# Reshaping a nanobody against a DUF1801 protein

The target is a DUF1801 domain-containing protein from Methanobacteriales: MAERVKLDEYLGDYPRDIQILSRKLRDLILDIEPEFDEVIRWNNLTYGRGKMLMAIVIHKKHLNLEFANGRSLVESGFPLEGTGKNLRHLKILTEPDLESDLLRKIIKKIHRNRFK

The starting binder is a nanobody (VHH): QVQLVESGGGSVQAGGSLRLSCAASGQTSSIFAMGWFRQAPGKEREGVAALTTKGGNTYYADSVKGRFTVSLDNAKNTVYLQMNSLKPEDTALYYCAALESRFGDFEDANEWDYWGQGTQVTVSA

Structure prediction before any mutation:
């Protein structure tokens, strides 16, 4: 059974809106992928199984959801940001961004790719 | 394409100090973290210290906390390891390493992308 981070301790003194966004994004990821491991790497919540695939990266006024295989996702047609070799991200500014079809499609795509 | 070159190794008596340097060259803008691993005779390679190139977050093995300090000169793309209060058990081949992605684990050498040749540190009783 995958061990979960004690989220209240991790989020600590971050602003309230950041805490709300982080909790909701984390819950969305684990709802779609309940078997993902949740670990802290480099002070960020990271998710995957076997290898880490997504990370929630907290900024002052928003979150980035980062993808290890982001270039592959862009090649599949997802509009992600970033200029790195493989790393891409999706910016989460407000709670409505968490209800977007785009976000759910990306996480479900990662789920389907793992199955294949 | 990143190349790492270590220097500063040597022999010292217990209680002494050494400072290791590692200069990075090539496509250094892609580096997420730099750090140091070591391998003692008959043991597996273990993480010693690392830091992120942005934000300057540092990480240390429990065995070196309070004695070793990792630092980075971004202008020179050079990471340093200041080793104080050295003990005979610190004797090892020390490797500089670089990591391109936050998805690599500090403690798992197999997840690090670039490696230097190693520099020997020997601490005599």
């Amino acid at each position: 059974m995958a061990e979960r981070v004690k989220l209240d301790e991790y989020l600590g003194d971050y602003p309230r809106d950041i805490q709300i966004l982080s909790r909701k994004l984390r819950d969305l990821i684990l709802d779609i992928e309940p078997e993902f491991d949740e670990v802290i790497r480099w002070n960020n919540l990271t998710y995957g199984r076997g290898k880490m695939l997504m990370a929630i990266v907290i900024h002052k006024k928003h979150l980035n959801l980062e993808f290890a295989n982001g270039r592959s996702l862009v090649e599949s047609g997802f509009p992600l940001e970033g200029t790195g070799k493989n790393l891409r991200h999706l910016k989460i500014l407000t709670e409505p961004d968490l209800e977007s079809d785009l976000l759910r499609k990306i996480i479900k795509k990662i789920h389907r790719n793992r199955f294949k | 394409q990143v190349q790492l070159v270590e220097s500063g190794g040597g022999s010292v008596q217990a209680g002494g100090s050494l400072r290791l340097s590692c200069a990075a060259s090539g496509q250094t803008s892609s580096i997420f973290a730099m750090g140091w691993f070591r391998q003692a005779p008959g043991k597996e390679r273990e993480g010693v210290a690392a830091l992120t190139t942005k934000g300057g977050n540092t990480y240390y093995a429990d065995s070196v906390k309070g004695r070793f300090t990792v630092s980075l000169d971004n202008a020179k793309n050079t990471v340093y390891l200041q080793m104080n209060s050295l003990k005979p058990e610190d004797t090892a081949l020390y490797y500089c390493a670089a990591l391109e992605s936050r998805f690599g684990d500090f403690e798992d050498a197999n997840e690090w992308d670039y490696w230097g040749q190693g520099t020997q540190v020997t601490v005599s009783a």

The site is a patch of target strands and their neighboring loops. One loop presents the target's W42, which the binder surrounds with F32 and A33 from CDR1, T52 and Y59 from CDR2, and L99, F106 and W112 from CDR3. The binder's F103 settles against a largely nonpolar surface formed by the target's M52 to A55, E66 to A68, and L87. Salt bridges join binder R102 to target E66, and binder E111 to target R41.

Residues are numbered sequentially along each chain, without an antibody numbering scheme. Every structure and outcome here is computed, with nothing measured in a lab. Each variant makes its swaps in the best binder so far, called the reference, and is compared with it.

## 1. T53V, R102I, D105E and F106W

Together, T53V in CDR2 and R102I, D105E and F106W in CDR3 are predicted to strengthen binding. R102 had a salt bridge to the target's E66, a backbone hydrogen bond to W42, and contacts with A55 and V57. Isoleucine trades these for packing against E66 and L87.

D105 only grazed the target's R41, whereas the longer glutamate forms a salt bridge with it. W106 keeps an aromatic ring against the target's W42, and position 53 makes no lasting contact either way. The new packing and salt bridge plausibly help, but no swap can be credited alone. This variant becomes the reference.

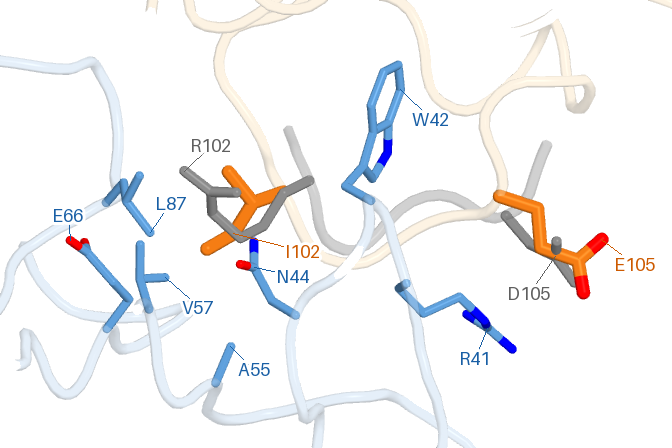
R102I and D105E near the target's R41, W42, E66 and L87, with old side chains in gray, new ones in orange and target residues in blue. Only one of the repeated predictions is pictured each time, with dashes for its possible hydrogen bonds; the discussion ignores those that don't recur across predictions.

## 2. Y59S, E100L and E105D

Combining Y59S in CDR2 with E100L and E105D in CDR3 is predicted to be strongly deleterious. The binder can no longer be placed reliably, so only the old contacts offer clues. Y59 lay against the target's W42, E100 brushed K85 and L87, and E105 paired with R41. Since the starting design managed with aspartate at 105, losing the tyrosine ring is a reasonable suspect.

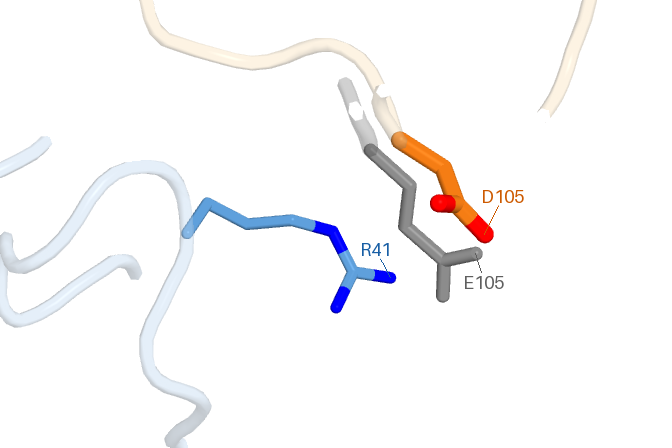
E105D beside the target's R41.

## 3. I102R, G104A and E105D

Binding is predicted to weaken with I102R, G104A and E105D, which restore two original CDR3 residues and add a methyl group at 104. R102 recovers its salt bridge to the target's E66 but gives up isoleucine's packing against E66 and L87. D105 still touches the target's R41, without the salt bridge, and A104 retains the backbone hydrogen bond to W42. This fits a contribution from positions 102 and 105 in the first variant, though the alanine may share the blame. The reference stays.

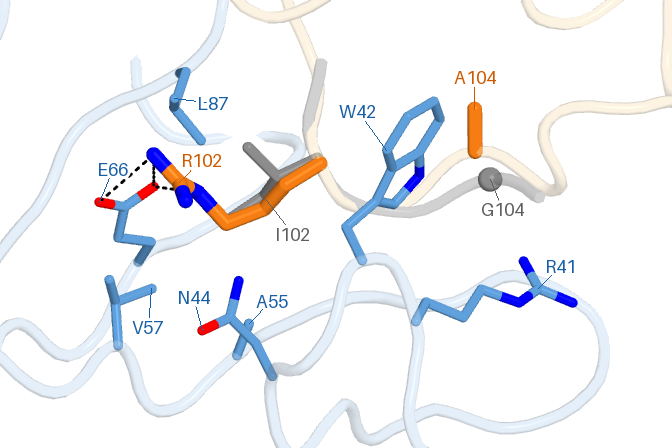
I102R and G104A among the target's R41, W42, E66 and L87.

## 4. G104S

On its own, G104S in CDR3 is predicted to be beneficial. Both glycine and serine make a backbone hydrogen bond to the target's W42, so the contacts do not explain the gain. One possibility is that serine, being less flexible, steadies the loop while remaining small enough to fit. S104 is carried forward.

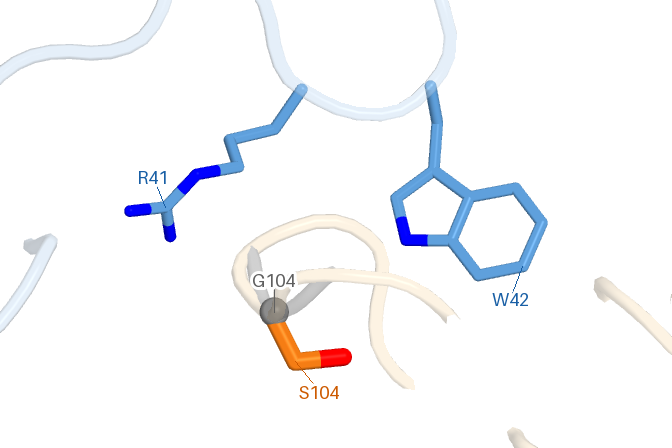
G104S next to the target's R41 and W42.

## 5. L99Q

The CDR3 swap L99Q is predicted to weaken binding. Leucine forms part of the nonpolar lining around the target's W42, while glutamine hardly meets that ring. The two side chains are similar in size, but glutamine ends in a polar amide that is costly to bury without a hydrogen-bonding partner. The loss of hydrophobic packing is the likely cause, and L99 is retained.

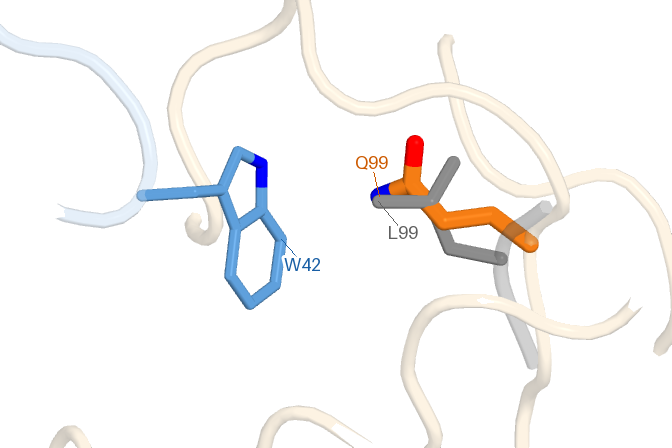
L99Q beside the target's W42.

## 6. T52N, Y59N, I102D and S104V

This variant pairs T52N and Y59N in CDR2 with I102D and S104V in CDR3, and is predicted to weaken binding severely. No dependable model of the complex emerges. In the reference, T52 and Y59 flank the target's W42, S104 makes a backbone hydrogen bond to it, and I102 rests against E66 and L87. The asparagines could loosen the enclosure of W42, and aspartate would bring a negative charge near the negative E66. These effects cannot be separated, and none of the swaps is kept.

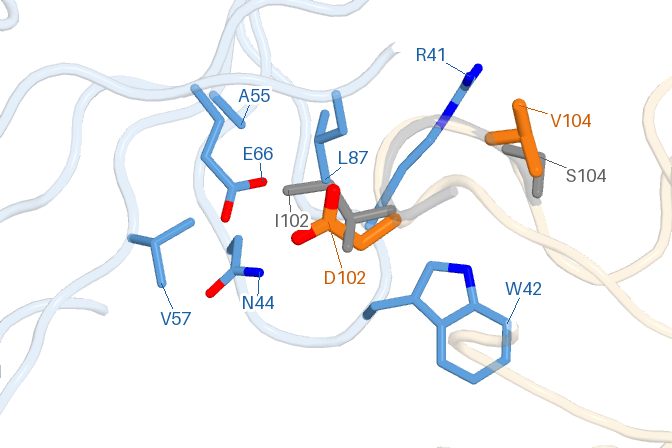
I102D and S104V with the target's R41, W42, E66 and L87.

## 7. S104L

The single swap S104L is predicted to be strongly deleterious. The backbone hydrogen bond to the target's W42 survives, and the binder's I102 even gains a contact with the target's A55, so no lost contact accounts for the drop. A bulky side chain may crowd this part of CDR3 or strain its shape. With serine favored over both glycine and leucine, the position appears to suit a small side chain, and S104 stays.

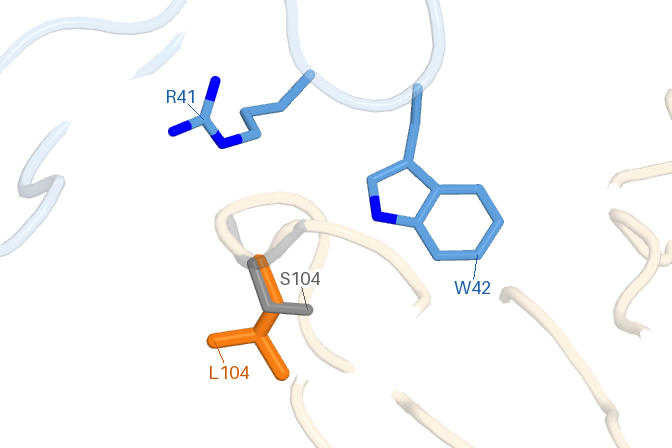
S104L near the target's R41 and W42.

## 8. N57R

In CDR2, N57R is predicted to strengthen binding. Asparagine only skims the target's N43, the loop residue next to W42, whereas arginine lies against it. No salt bridge appears, which suggests that the longer side chain helps through its reach more than its charge. R57 joins the reference.

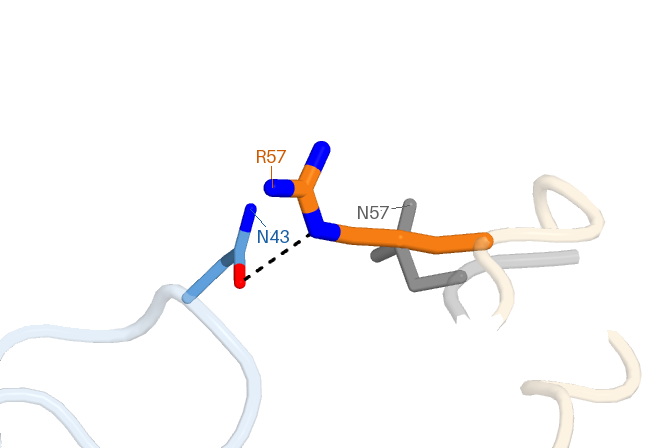
N57R beside the target's N43.

## 9. T52V, K54E and E107R

The combination of T52V and K54E in CDR2 with E107R in CDR3 is predicted to be neutral. Valine has nearly the shape of threonine and preserves the contact with the target's W42, which the binder's A50 now also meets. Positions 54 and 107 reverse their charges without engaging the target before or after. Unless opposing effects cancel, the T52 hydroxyl and these charges matter little. The reference is unchanged.

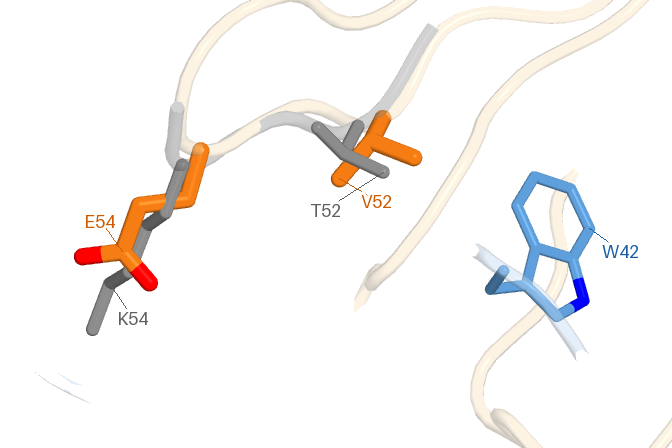
T52V and K54E with the target's W42.

## 10. F32Y, Y59I and F103I

With one swap in each CDR, F32Y, Y59I and F103I are predicted to weaken binding sharply, leaving the binder's placement uncertain. F32 and Y59 both bordered the target's W42, and in the current reference Y59 also hydrogen-bonds to N43. F103 covered the broad target patch that includes M52, F67 and L87.

Isoleucine is hydrophobic, but it cannot reproduce a flat aromatic face or tyrosine's hydroxyl. The lost rings are plausible causes, although the hydroxyl added at 32 could also interfere.

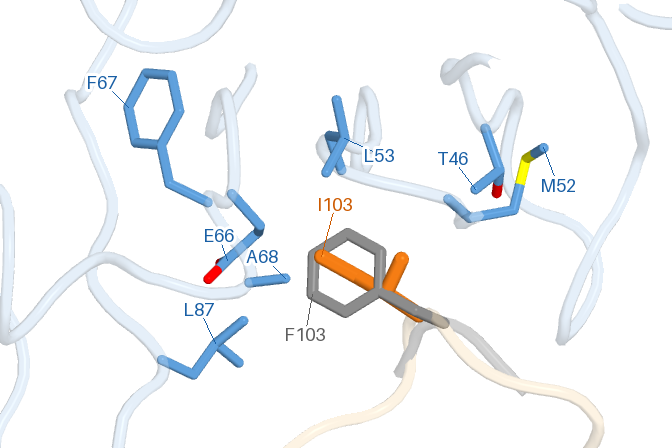
F103I among the target's M52, L53, F67, A68 and L87.

## 11. S29G, T52E, Y59E and I102T

A strongly deleterious effect is predicted for S29G, T52E, Y59E and I102T together. The modelled complex is too uncertain to reveal new contacts. S29, in CDR1, had no regular partner on the target. The glutamates would put negative charges where T52 and Y59 shelter the target's W42, and threonine offers less nonpolar surface to E66 and L87 than isoleucine does. As in variant 6, making several packing positions more polar seems poorly tolerated.

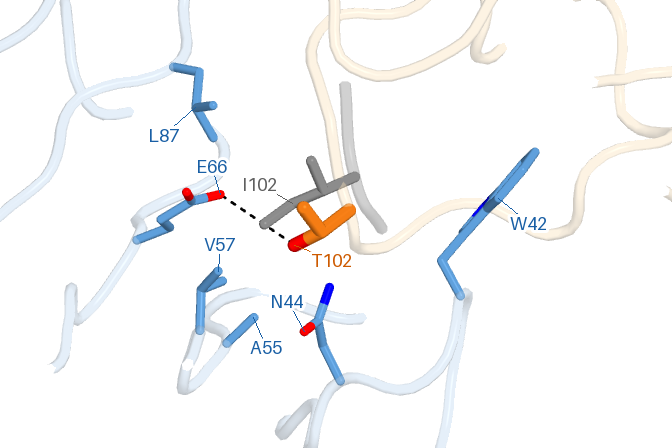
I102T near the target's W42, A55, V57, E66 and L87.

## 12. R57L, F103Y and D113A

R57L in CDR2, with F103Y and D113A in CDR3, is predicted to weaken binding greatly, and no trustworthy bound arrangement is found. R57 had rested against the target's N43, while D113 lightly touched K85. F103Y adds only a hydroxyl, but that group would need room and a polar partner on a mostly hydrophobic patch. This could be costly, though the other swaps may contribute too. The reference holds.

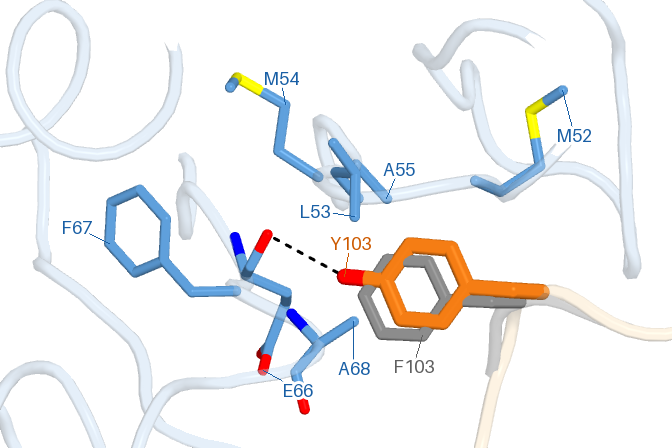
F103Y against the target's M52 to A55 and E66 to A68.

## 13. G55N

The CDR2 swap G55N is predicted to leave binding about the same. Neither glycine nor asparagine makes sustained contact with the target. Elsewhere, the binder's E100 loses a hydrogen bond to the backbone of the target's K85, apparently at little cost. With no gain, the swap is not adopted.

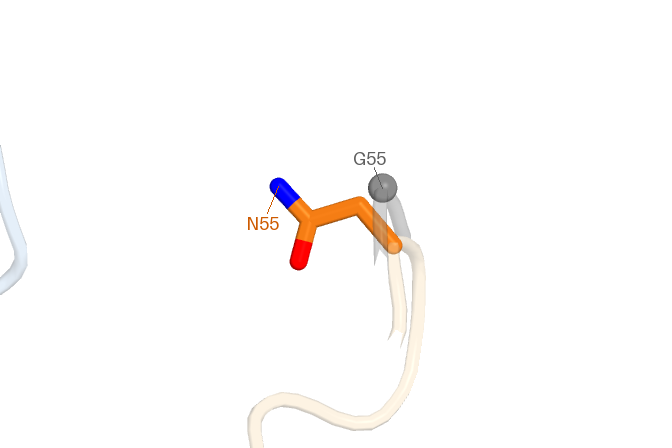
G55N, with no target residue close enough to be drawn.

## 14. E111D

Shortening a CDR3 side chain through E111D is predicted to be deleterious. Although E111 paired with the target's R41 in the starting design, it has no persistent target contact in the current reference, and neither does D111. The contacts therefore leave this result unexplained. Glutamate may help support the shape of CDR3, and it stays in place.

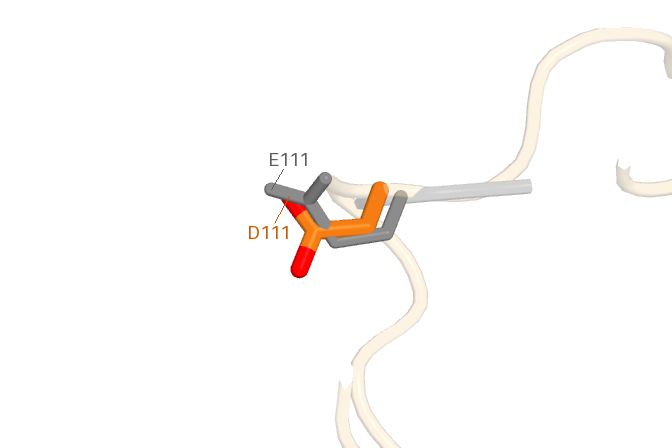
E111D, with no target residue near enough to appear.

## 15. R57Y, I102L and E105R

R57Y in CDR2, joined by I102L and E105R in CDR3, is predicted to be beneficial. Y57 makes only glancing contact with the target's N43, and L102 meets the same E66 and L87 as isoleucine did. R105 still lies against the target's R41, but reversing the charge removes the salt bridge. The binder's E100 also loses its hydrogen bond to the backbone of the target's K85.

These contacts do not explain the gain. Leucine may fit its patch better, but none of the swaps is tested alone. The result does show that the salt bridge at 105 is dispensable in this setting. All three swaps enter the reference.

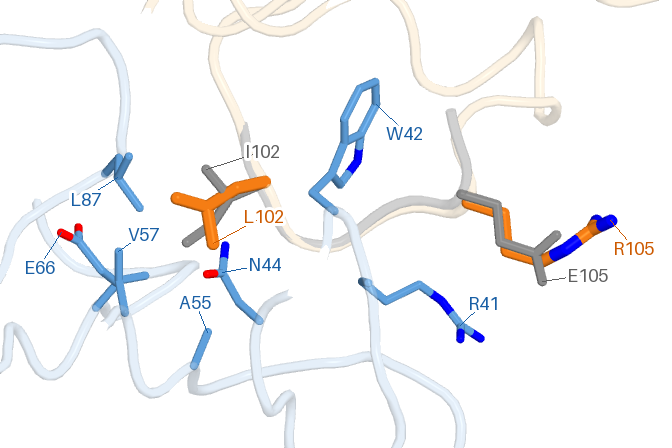
I102L and E105R with the target's R41, W42, E66 and L87.

## 16. A50R, Y57L, Y59Q and F103Y

The CDR2 swaps A50R, Y57L and Y59Q, together with F103Y in CDR3, are predicted to be strongly deleterious. Where the binder would sit is left unresolved. In the reference, the small A50 touches the target's W42, so a long, charged arginine would probably crowd that ring. Y59Q removes another neighbor of W42, one that also hydrogen-bonds to the target's N43, a residue Y57 only brushed. Leucine at 57 and tyrosine at 103 also appeared together in variant 12, so their effects remain entangled. Nothing is carried forward.

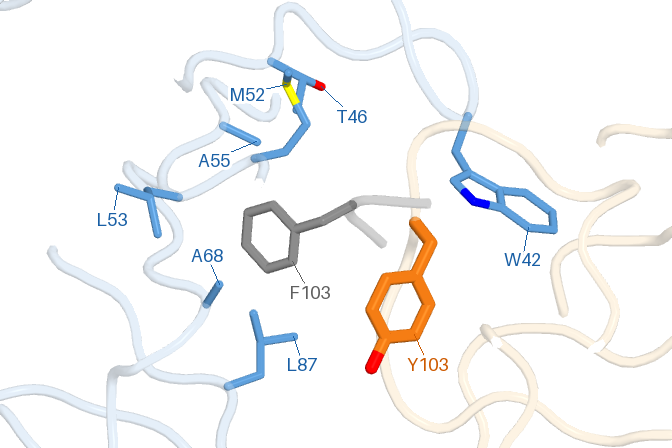
F103Y, with the variant overlaid on the earlier design's bound position, near the target's W42, M52, L53, A68 and L87.

## 17. Y59F, L102F and S104V

Binding is predicted to weaken greatly with Y59F in CDR2 and L102F and S104V in CDR3. F59 keeps its ring against the target's W42 but loses the hydrogen bond to N43. F102 reaches the target's W42, A55 and V57 as well as E66 and L87, and V104 preserves the backbone hydrogen bond to W42.

Touching more of the target evidently need not mean a better fit. Given the result for S104L, the branched valine is a suspect, as are the missing hydroxyl and possible crowding at 102. The reference stays.

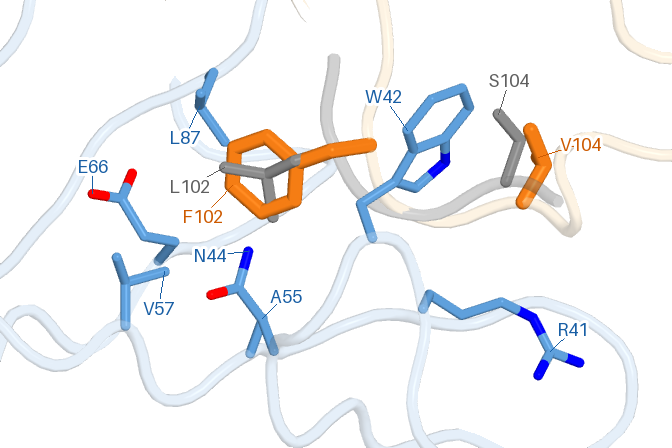
L102F and S104V among the target's W42, A55, V57, E66 and L87.

## The final design

The best design is variant 15, which is predicted to bind far better than the starting nanobody and has a confidently modelled interface. Relative to the start, it carries T53V, N57Y, R102L, G104S, D105R and F106W.

Its sequence is: QVQLVESGGGSVQAGGSLRLSCAASGQTSSIFAMGWFRQAPGKEREGVAALTVKGGYTYYADSVKGRFTVSLDNAKNTVYLQMNSLKPEDTALYYCAALESLFSRWEDANEWDYWGQGTQVTVSA

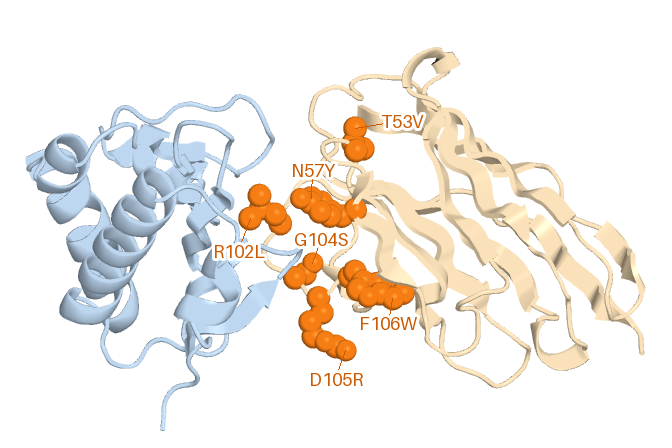
The whole final complex, with the target in pale blue, the binder in pale orange and the side chains that differ from the start as orange spheres.

## What this target wants from a binder

The predictions favor a snug, mostly nonpolar enclosure for the target's W42, built here from the binder's F32, A33, A50, T52, Y59, L99, W106 and W112. The cleanest evidence is at 99, where leucine is preferred to glutamine. Tyrosine at 59 both touches W42 and hydrogen-bonds to the target's N43, and every variant that replaces it fares far worse, though always alongside other swaps. Position 52 appears to accept either threonine or valine.

On the target's strands, the predictions favor phenylalanine at binder position 103, with leucine or isoleucine at 102 against the target's E66 and L87. Position 104 does best with a small serine, making a backbone hydrogen bond to W42.

The rim seems more permissive. Glutamate and arginine at 105 both appear in improved designs, lying against the target's R41, as do arginine and tyrosine at 57, near N43. The binder's D113 ends up in a salt bridge with the target's K85, and glutamate is preferred to aspartate at 111 despite lacking a lasting target contact.

The predictions argue most directly against bulk at 104 and a polar amide at 99. With less certainty, because the swaps come in groups, they also disfavor charged side chains around the target's W42, acidic or small polar residues at 102, and replacing the binder's Y59 or F103.